Q: The target is F420H2 dehydrogenase subunit FpoO from unclassified Candidatus Methanoperedenaceae.

Target sequence: MADCDLCGVGRPTLCPVKVHDPRVKTQYPAGTWRNLSEECLNSCYEANVSKIPSDAKKCDLCGTRDEAMYKVDVSVPTFGEPYSRAETRAICESCLAACEESYNRRQAEKEEGHHH

Starting nanobody, numbered sequentially: QVQLVESGGGLVQAGGSLRLSCAASGRTVIIDTMGWFRQAPGKERDIVAAIELYSGTTYYADSVKGRFTISRDNAKNTVYLQMNSLKPEDTAVYYCNADYVGADGTGPGSSWGQGTQVTVSS

This is the structural model for those sequences.
Amino acid sequence: MADCDLCGVGRPTLCPVKVHDPRVKTQYPAGTWRNLSEECLNSCYEANVSKIPSDAKKCDLCGTRDEAMYKVDVSVPTFGEPYSRAETRAICESCLAACEESYNRRQAEKEEGHHH
Amino acid sequence: QVQLVESGGGLVQAGGSLRLSCAASGRTVIIDTMGWFRQAPGKERDIVAAIELYSGTTYYADSVKGRFTISRDNAKNTVYLQMNSLKPEDTAVYYCNADYVGADGTGPGSSWGQGTQVTVSS
């Protein structure tokens, strides 16, 4: 069980997204991994289509301050009903592209499973 | 689970060359990136070179640029590190590394080789 890096929800499996974190660029020039719930991955995919700008200065996935940011809505778990609330994250263009790649890989796997 | 088998280390005089090999095996994962790290006594393990297997994009530490070349043989699931113009400061244990994702698109994994000693004498 691991937590989603965007909303904090725990899942037995998560969707990997490779990002370029400027704080560790020298150590990991090919990037580092973030783990997203399928729900948050879907939200990032939709946000990459809509491209609604965010005023935030820092990307919530990779930590960069050097790109345009876009709003991504996520559902954060709460203790009481309705057991979740909407919150907004800021994700840079590069990380949204990485989310699209991970999303496409996930959808291809689902389609292959349906044929068999 | 990716298993990595390294070869090609040894003792060489400064100015010489060595070629390291790392063969990857495993059928339940998609390997994203392979590379080489090195660790000298008393120092942290540092990146040397990496290659993204899909794009062919390569990365090098500044200390080895122009001297080392990473490459891949897709047919053999093997990566190579050609090390030219070796210097005594290149002396270290060299580790192969592979980053991968599950074939179902889930959680990343990482595997390391056993390490191979490279010793460059002056």

All structures and binding effects here are predictions, with no binder made or tested.

What does S110E do in the nanobody's CDR3?

A: The starting design has no reliable pose, so S110 has no contacts to report. The substitution is predicted to boost binding, and this mutant becomes the baseline. E110 only grazes target Y28, too little to explain the gain.

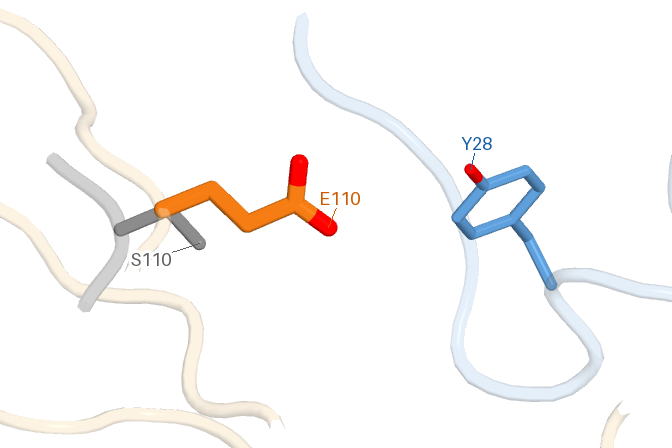
S110E beside target Y28, with the old side chain gray, the new one orange and target residues blue. Each close-up shows one of several predicted models, with close polar atoms joined by dashes; the discussion ignores those that don't recur across predictions.

Q: G105 in CDR3 brushes target T13 and E109. What about G105W?

A: It is predicted to diminish binding sharply, leaving no dependable pose. The loop in this form may be unable to accommodate a bulky ring.

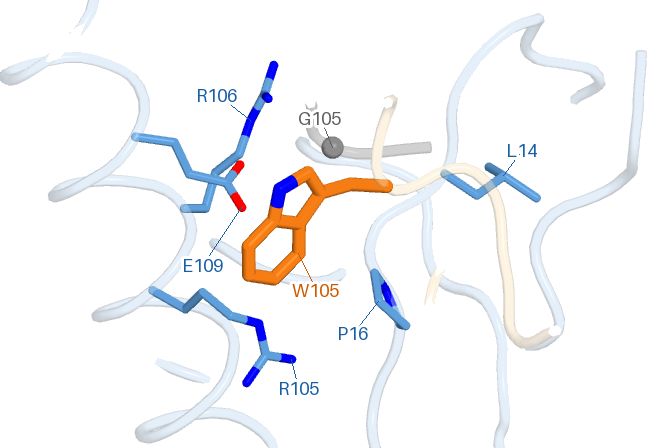
G105W overlaid on the baseline pose, with target L14, P16, R105, R106 and E109.

Q: And Y59R, where the CDR2 tyrosine rests against target P29 and A30?

A: Predicted binding is greatly diminished, and the placement becomes uncertain. That small nonpolar patch probably suits a flat ring better than a flexible, charged chain.

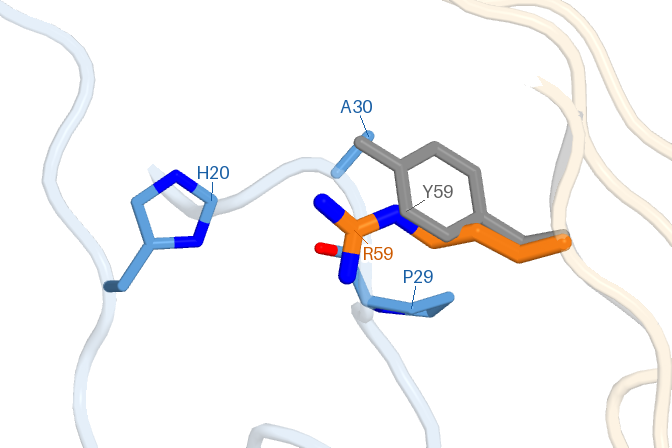
Y59R overlaid on the baseline pose, with target H20, P29 and A30.

Q: D104 in CDR3 makes no lasting contact with the target. How does D104G fare?

A: It is predicted to diminish binding severely, with no settled pose. Contacts do not explain this, though glycine may change the loop's shape.

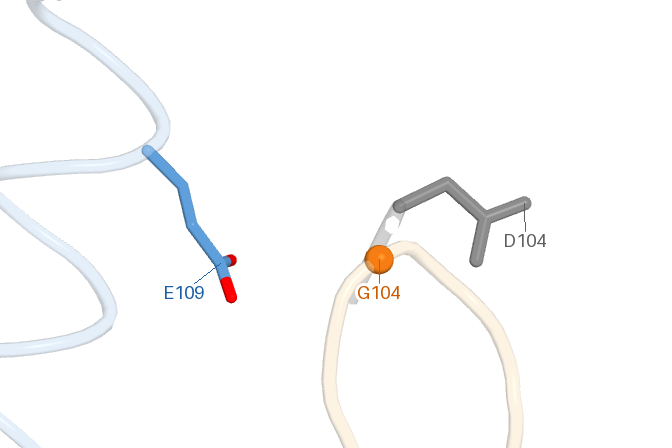
D104G overlaid on the baseline pose, with target E109.

Q: What about G102L/D104G/G105W/P108Y, all in CDR3? G102 grazes target E109, G105 brushes T13 and E109, D104 has no steady partner, and P108 lies against P16 and W33.

A: Together they are predicted to boost binding greatly, giving a new baseline. Binder W105 nestles among target P16, W33 and the helix residues S102, R105, R106 and E109, hydrogen bonding to S102 and the P16 backbone. Binder Y108 covers target P16, W33 and N35, G104's backbone hydrogen bonds to target R106, and L102 makes no steady contact.

D104G and G105W were each unfavorable alone, so the substitutions appear to depend on one another, perhaps through loop shape. None can take sole credit.

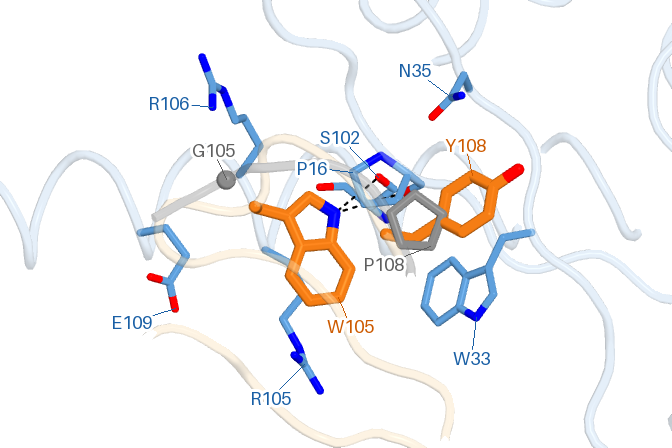
G105W and P108Y with target P16, W33, N35, S102, R105, R106 and E109.

Q: How about D32F/E52D/W105G/T106S? D32 in CDR1 forms a salt bridge with target K18 and touches W33, E52 in CDR2 meets A30, W105 sits between P16 and the helix, and T106 touches T13.

A: This mutant is predicted to diminish binding steeply and has no reliable pose. Removing both the salt bridge and the large ring is a plausible cause, but the four effects cannot be separated.

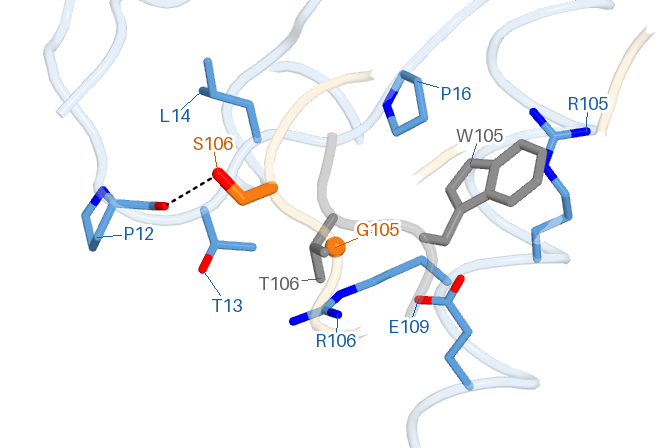
W105G and T106S with target P12, T13, L14, P16, R105, R106 and E109.

Q: E110 makes only glancing contact with target Y28. What does E110L do?

A: A large drop in binding is predicted, along with an uncertain pose. Since glutamate also outperforms serine, its charge or polar reach may matter more than that light contact suggests.

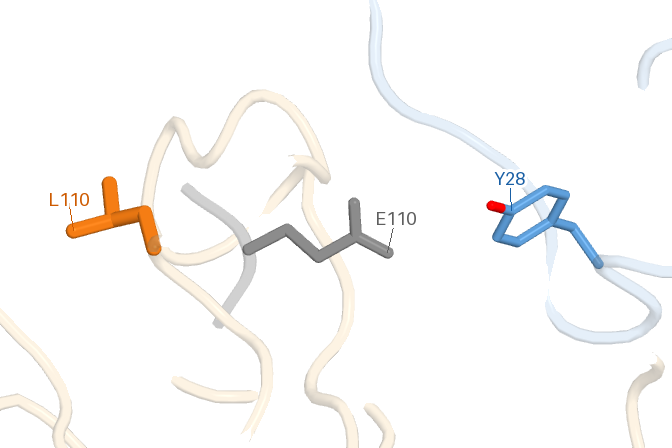
E110L overlaid on the baseline pose, with target Y28.

Q: And I30F, at a CDR1 residue that just reaches target E109?

A: It is predicted to diminish binding heavily, and no clear pose emerges. So faint a contact offers little explanation; the ring may disturb CDR1 itself.

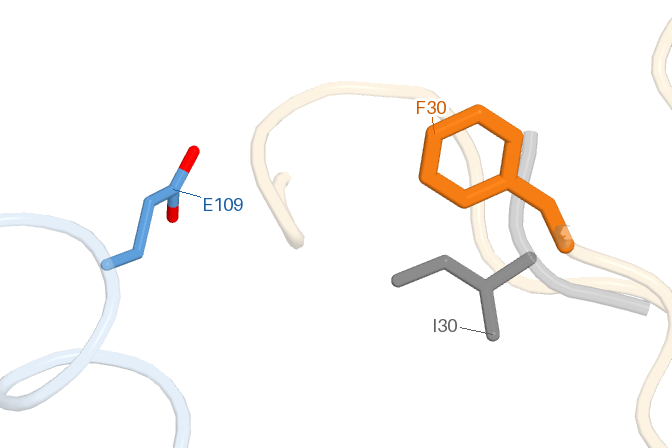
I30F with target E109.

Q: What happens with I30S/D32E/T106D/G107H? I30 grazes target E109, D32 pairs with K18 and touches W33, T106 meets T13, and G107 brushes L14 and P16.

A: Binding is predicted to be much diminished, with no trustworthy placement. The longer acid might misalign the salt bridge, or histidine might crowd the loop, but neither is isolated.

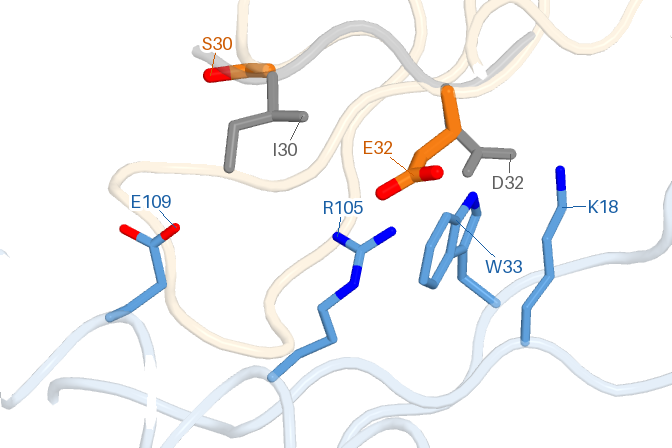
D32E and I30S overlaid on the baseline pose, with target K18, W33, R105 and E109.

Q: D99 in CDR3 forms a salt bridge with target K18, and both hydrogen bonds to and leans on W33. What about D99Y?

A: Predicted binding is about unchanged, so the baseline stays. Y99 lies against target Y28 and W33, while binder E52 takes over the salt bridge to K18. Binder T33 loses K18 and A30, but F37 gains target Y28 and Y108 hydrogen bonds to the W33 backbone. The gains seem to offset the losses.

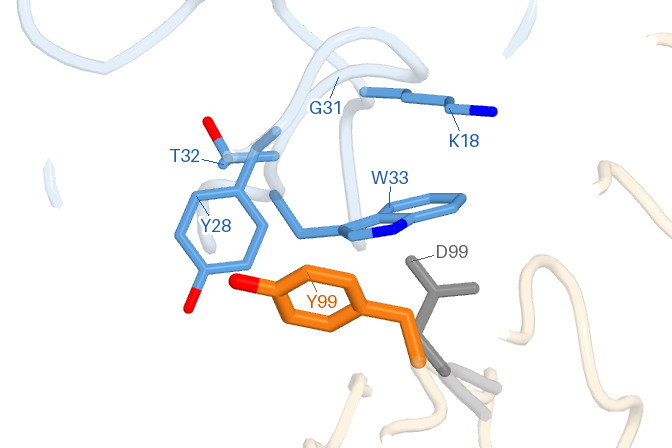
D99Y with target K18, Y28, G31, T32 and W33.

Q: And D99L, replacing that same partner of target K18 and W33?

A: Leucine is predicted to diminish binding strongly. It only skims target Y28, G31 and W33. Binder E52 again picks up K18, T33 again loses its contacts, and E110 hydrogen bonds to target Y28. The position apparently needs either aspartate's polar bonds or an aromatic ring's broad contact, and leucine offers neither.

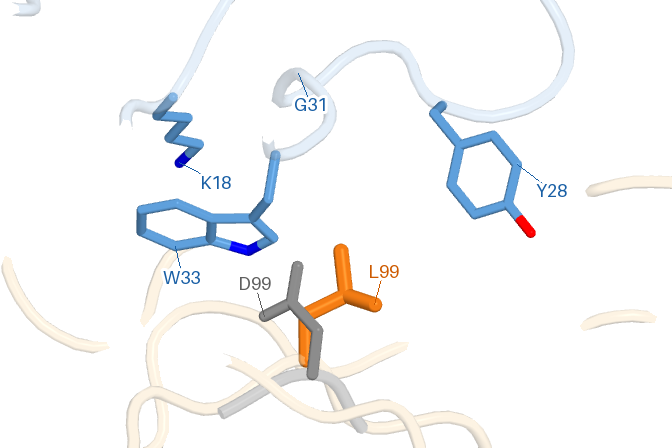
D99L with target K18, Y28, G31 and W33.

Q: The binder's T28, in CDR1, has no steady contact with the target. What does T28G do?

A: It is predicted to boost binding, and this mutant is the new baseline. G28 makes no steady contact either, so the effect is probably indirect. Binder F37 now meets target Y28. W105 gains contact with target C15 and a backbone hydrogen bond with L14, giving up S102 and its bond to the P16 backbone.

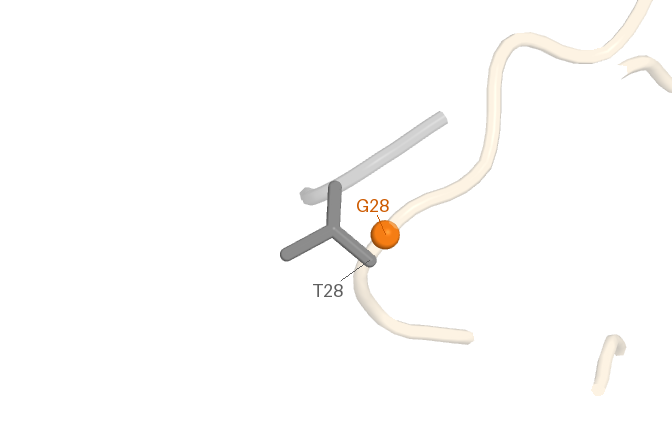
T28G, with no target residue near enough to draw.

Q: T57 in CDR2 also lacks a steady partner. How does T57K fare?

A: Binding is predicted to stay much the same, and the baseline is kept. Lysine finds no partner either, which probably explains the tolerance.

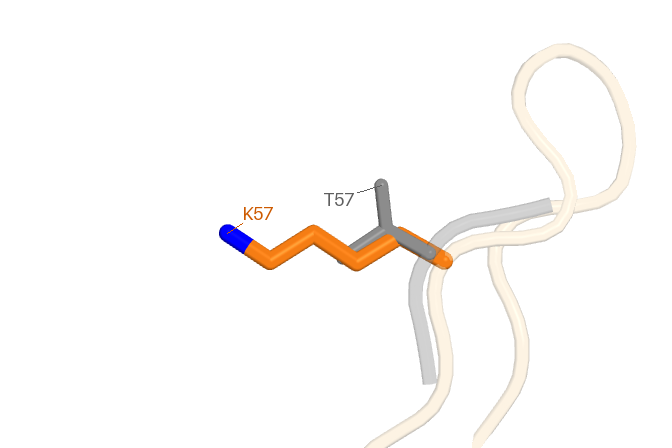
T57K, with no target residue near enough to draw.

Q: What about D32Q/E52R/D99V/Y108M? Both aspartates engage target K18 and W33, E52 touches A30, and Y108 lies along W33, R34 and N35, hydrogen bonding to the W33 backbone.

A: The combination is predicted to diminish binding drastically, leaving the pose unresolved. Target K18 loses both acidic partners and the nearby acid that could stand in, a likely cause, though losing the tyrosine may contribute.

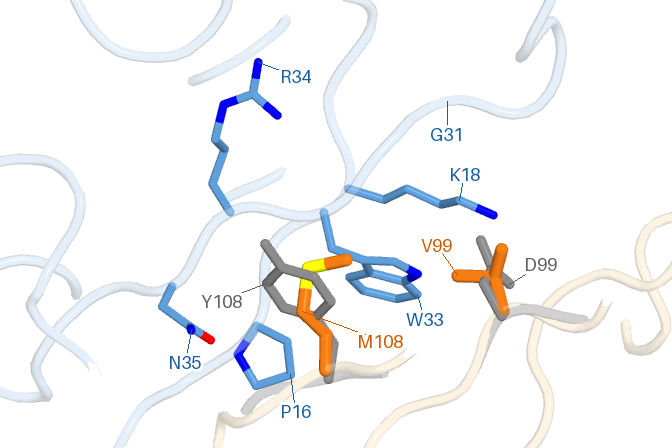
Y108M and D99V overlaid on the baseline pose, with target P16, K18, G31, W33, R34 and N35.

Q: Y100 in CDR3 lightly touches target W33. What does Y100E do?

A: Here predicted binding is greatly diminished. E100 has no steady contact, binder F37 loses target Y28, and W105 loses L14 and C15. The tyrosine may help hold CDR3 in shape.

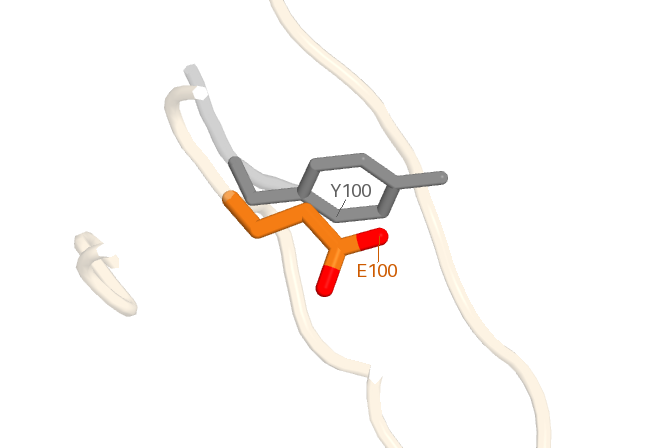
Y100E, with no target residue near enough to draw.

Q: And D32Y/T33I/E52D/A103R? D32 engages target K18 and W33, T33 in CDR1 hydrogen bonds to K18, E52 touches A30, and A103 in CDR3 has no steady partner.

A: The set is predicted to diminish binding substantially. Binder Y32 lies against target K18, W33 and R105, I33 meets K18 and A30, and R103 forms a salt bridge with E109. However, K18 loses two polar bonds, D52 sits near the like-charged target E101, and binder F37 and V101 lose target Y28 and P16. These costs presumably outweigh the new contacts.

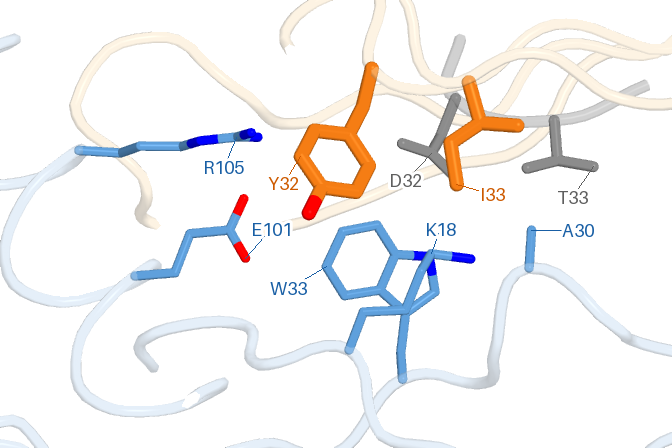
D32Y and T33I with target K18, A30, W33, E101 and R105.

Q: Which design is best overall?

A: The one carrying T28G/G102L/D104G/G105W/P108Y/S110E, which has a confidently modelled interface and is predicted to bind far better than the start.

Final sequence: QVQLVESGGGLVQAGGSLRLSCAASGRGVIIDTMGWFRQAPGKERDIVAAIELYSGTTYYADSVKGRFTISRDNAKNTVYLQMNSLKPEDTAVYYCNADYVLAGWTGYGESWGQGTQVTVSS

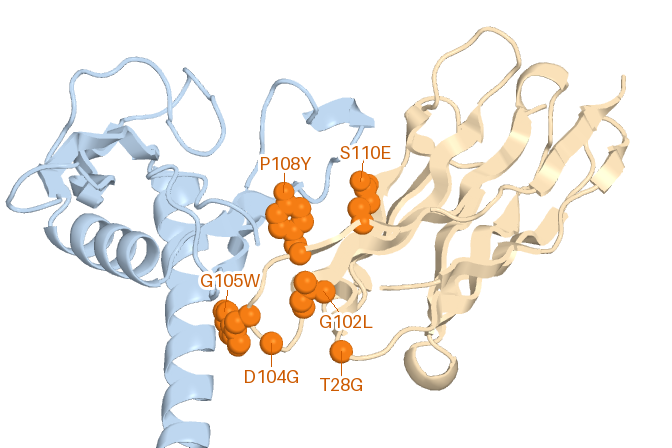
The final complex, with the target pale blue, the binder pale orange and side chains that differ from the start as orange spheres.

Q: What does this target want from a binder?

A: The predictions favor polar partners for target K18: the acids D32 and D99, plus T33's hydroxyl. Tyrosine is tolerated at 99, but leucine is not.

They also favor aromatic rings in the remodelled CDR3, with W105 between target P16 and the helix bearing R105, R106 and E109, and Y108 along target W33 to N35. Binder V101 adds nonpolar contact with P16 and W33, and G107 bonds to the L14 backbone.

The target's Q27 to A30 loop takes the rings of binder F37 and Y59, and hydrogen bonds from D46, the I47 backbone and E110. Glycine is preferred to threonine at binder position 28.

The predictions argue against stripping K18 of polar partners, putting arginine at binder 59 or leucine at 110, and introducing G105W or D104G alone. Even the lightly touching I30 and Y100 appear best left in place.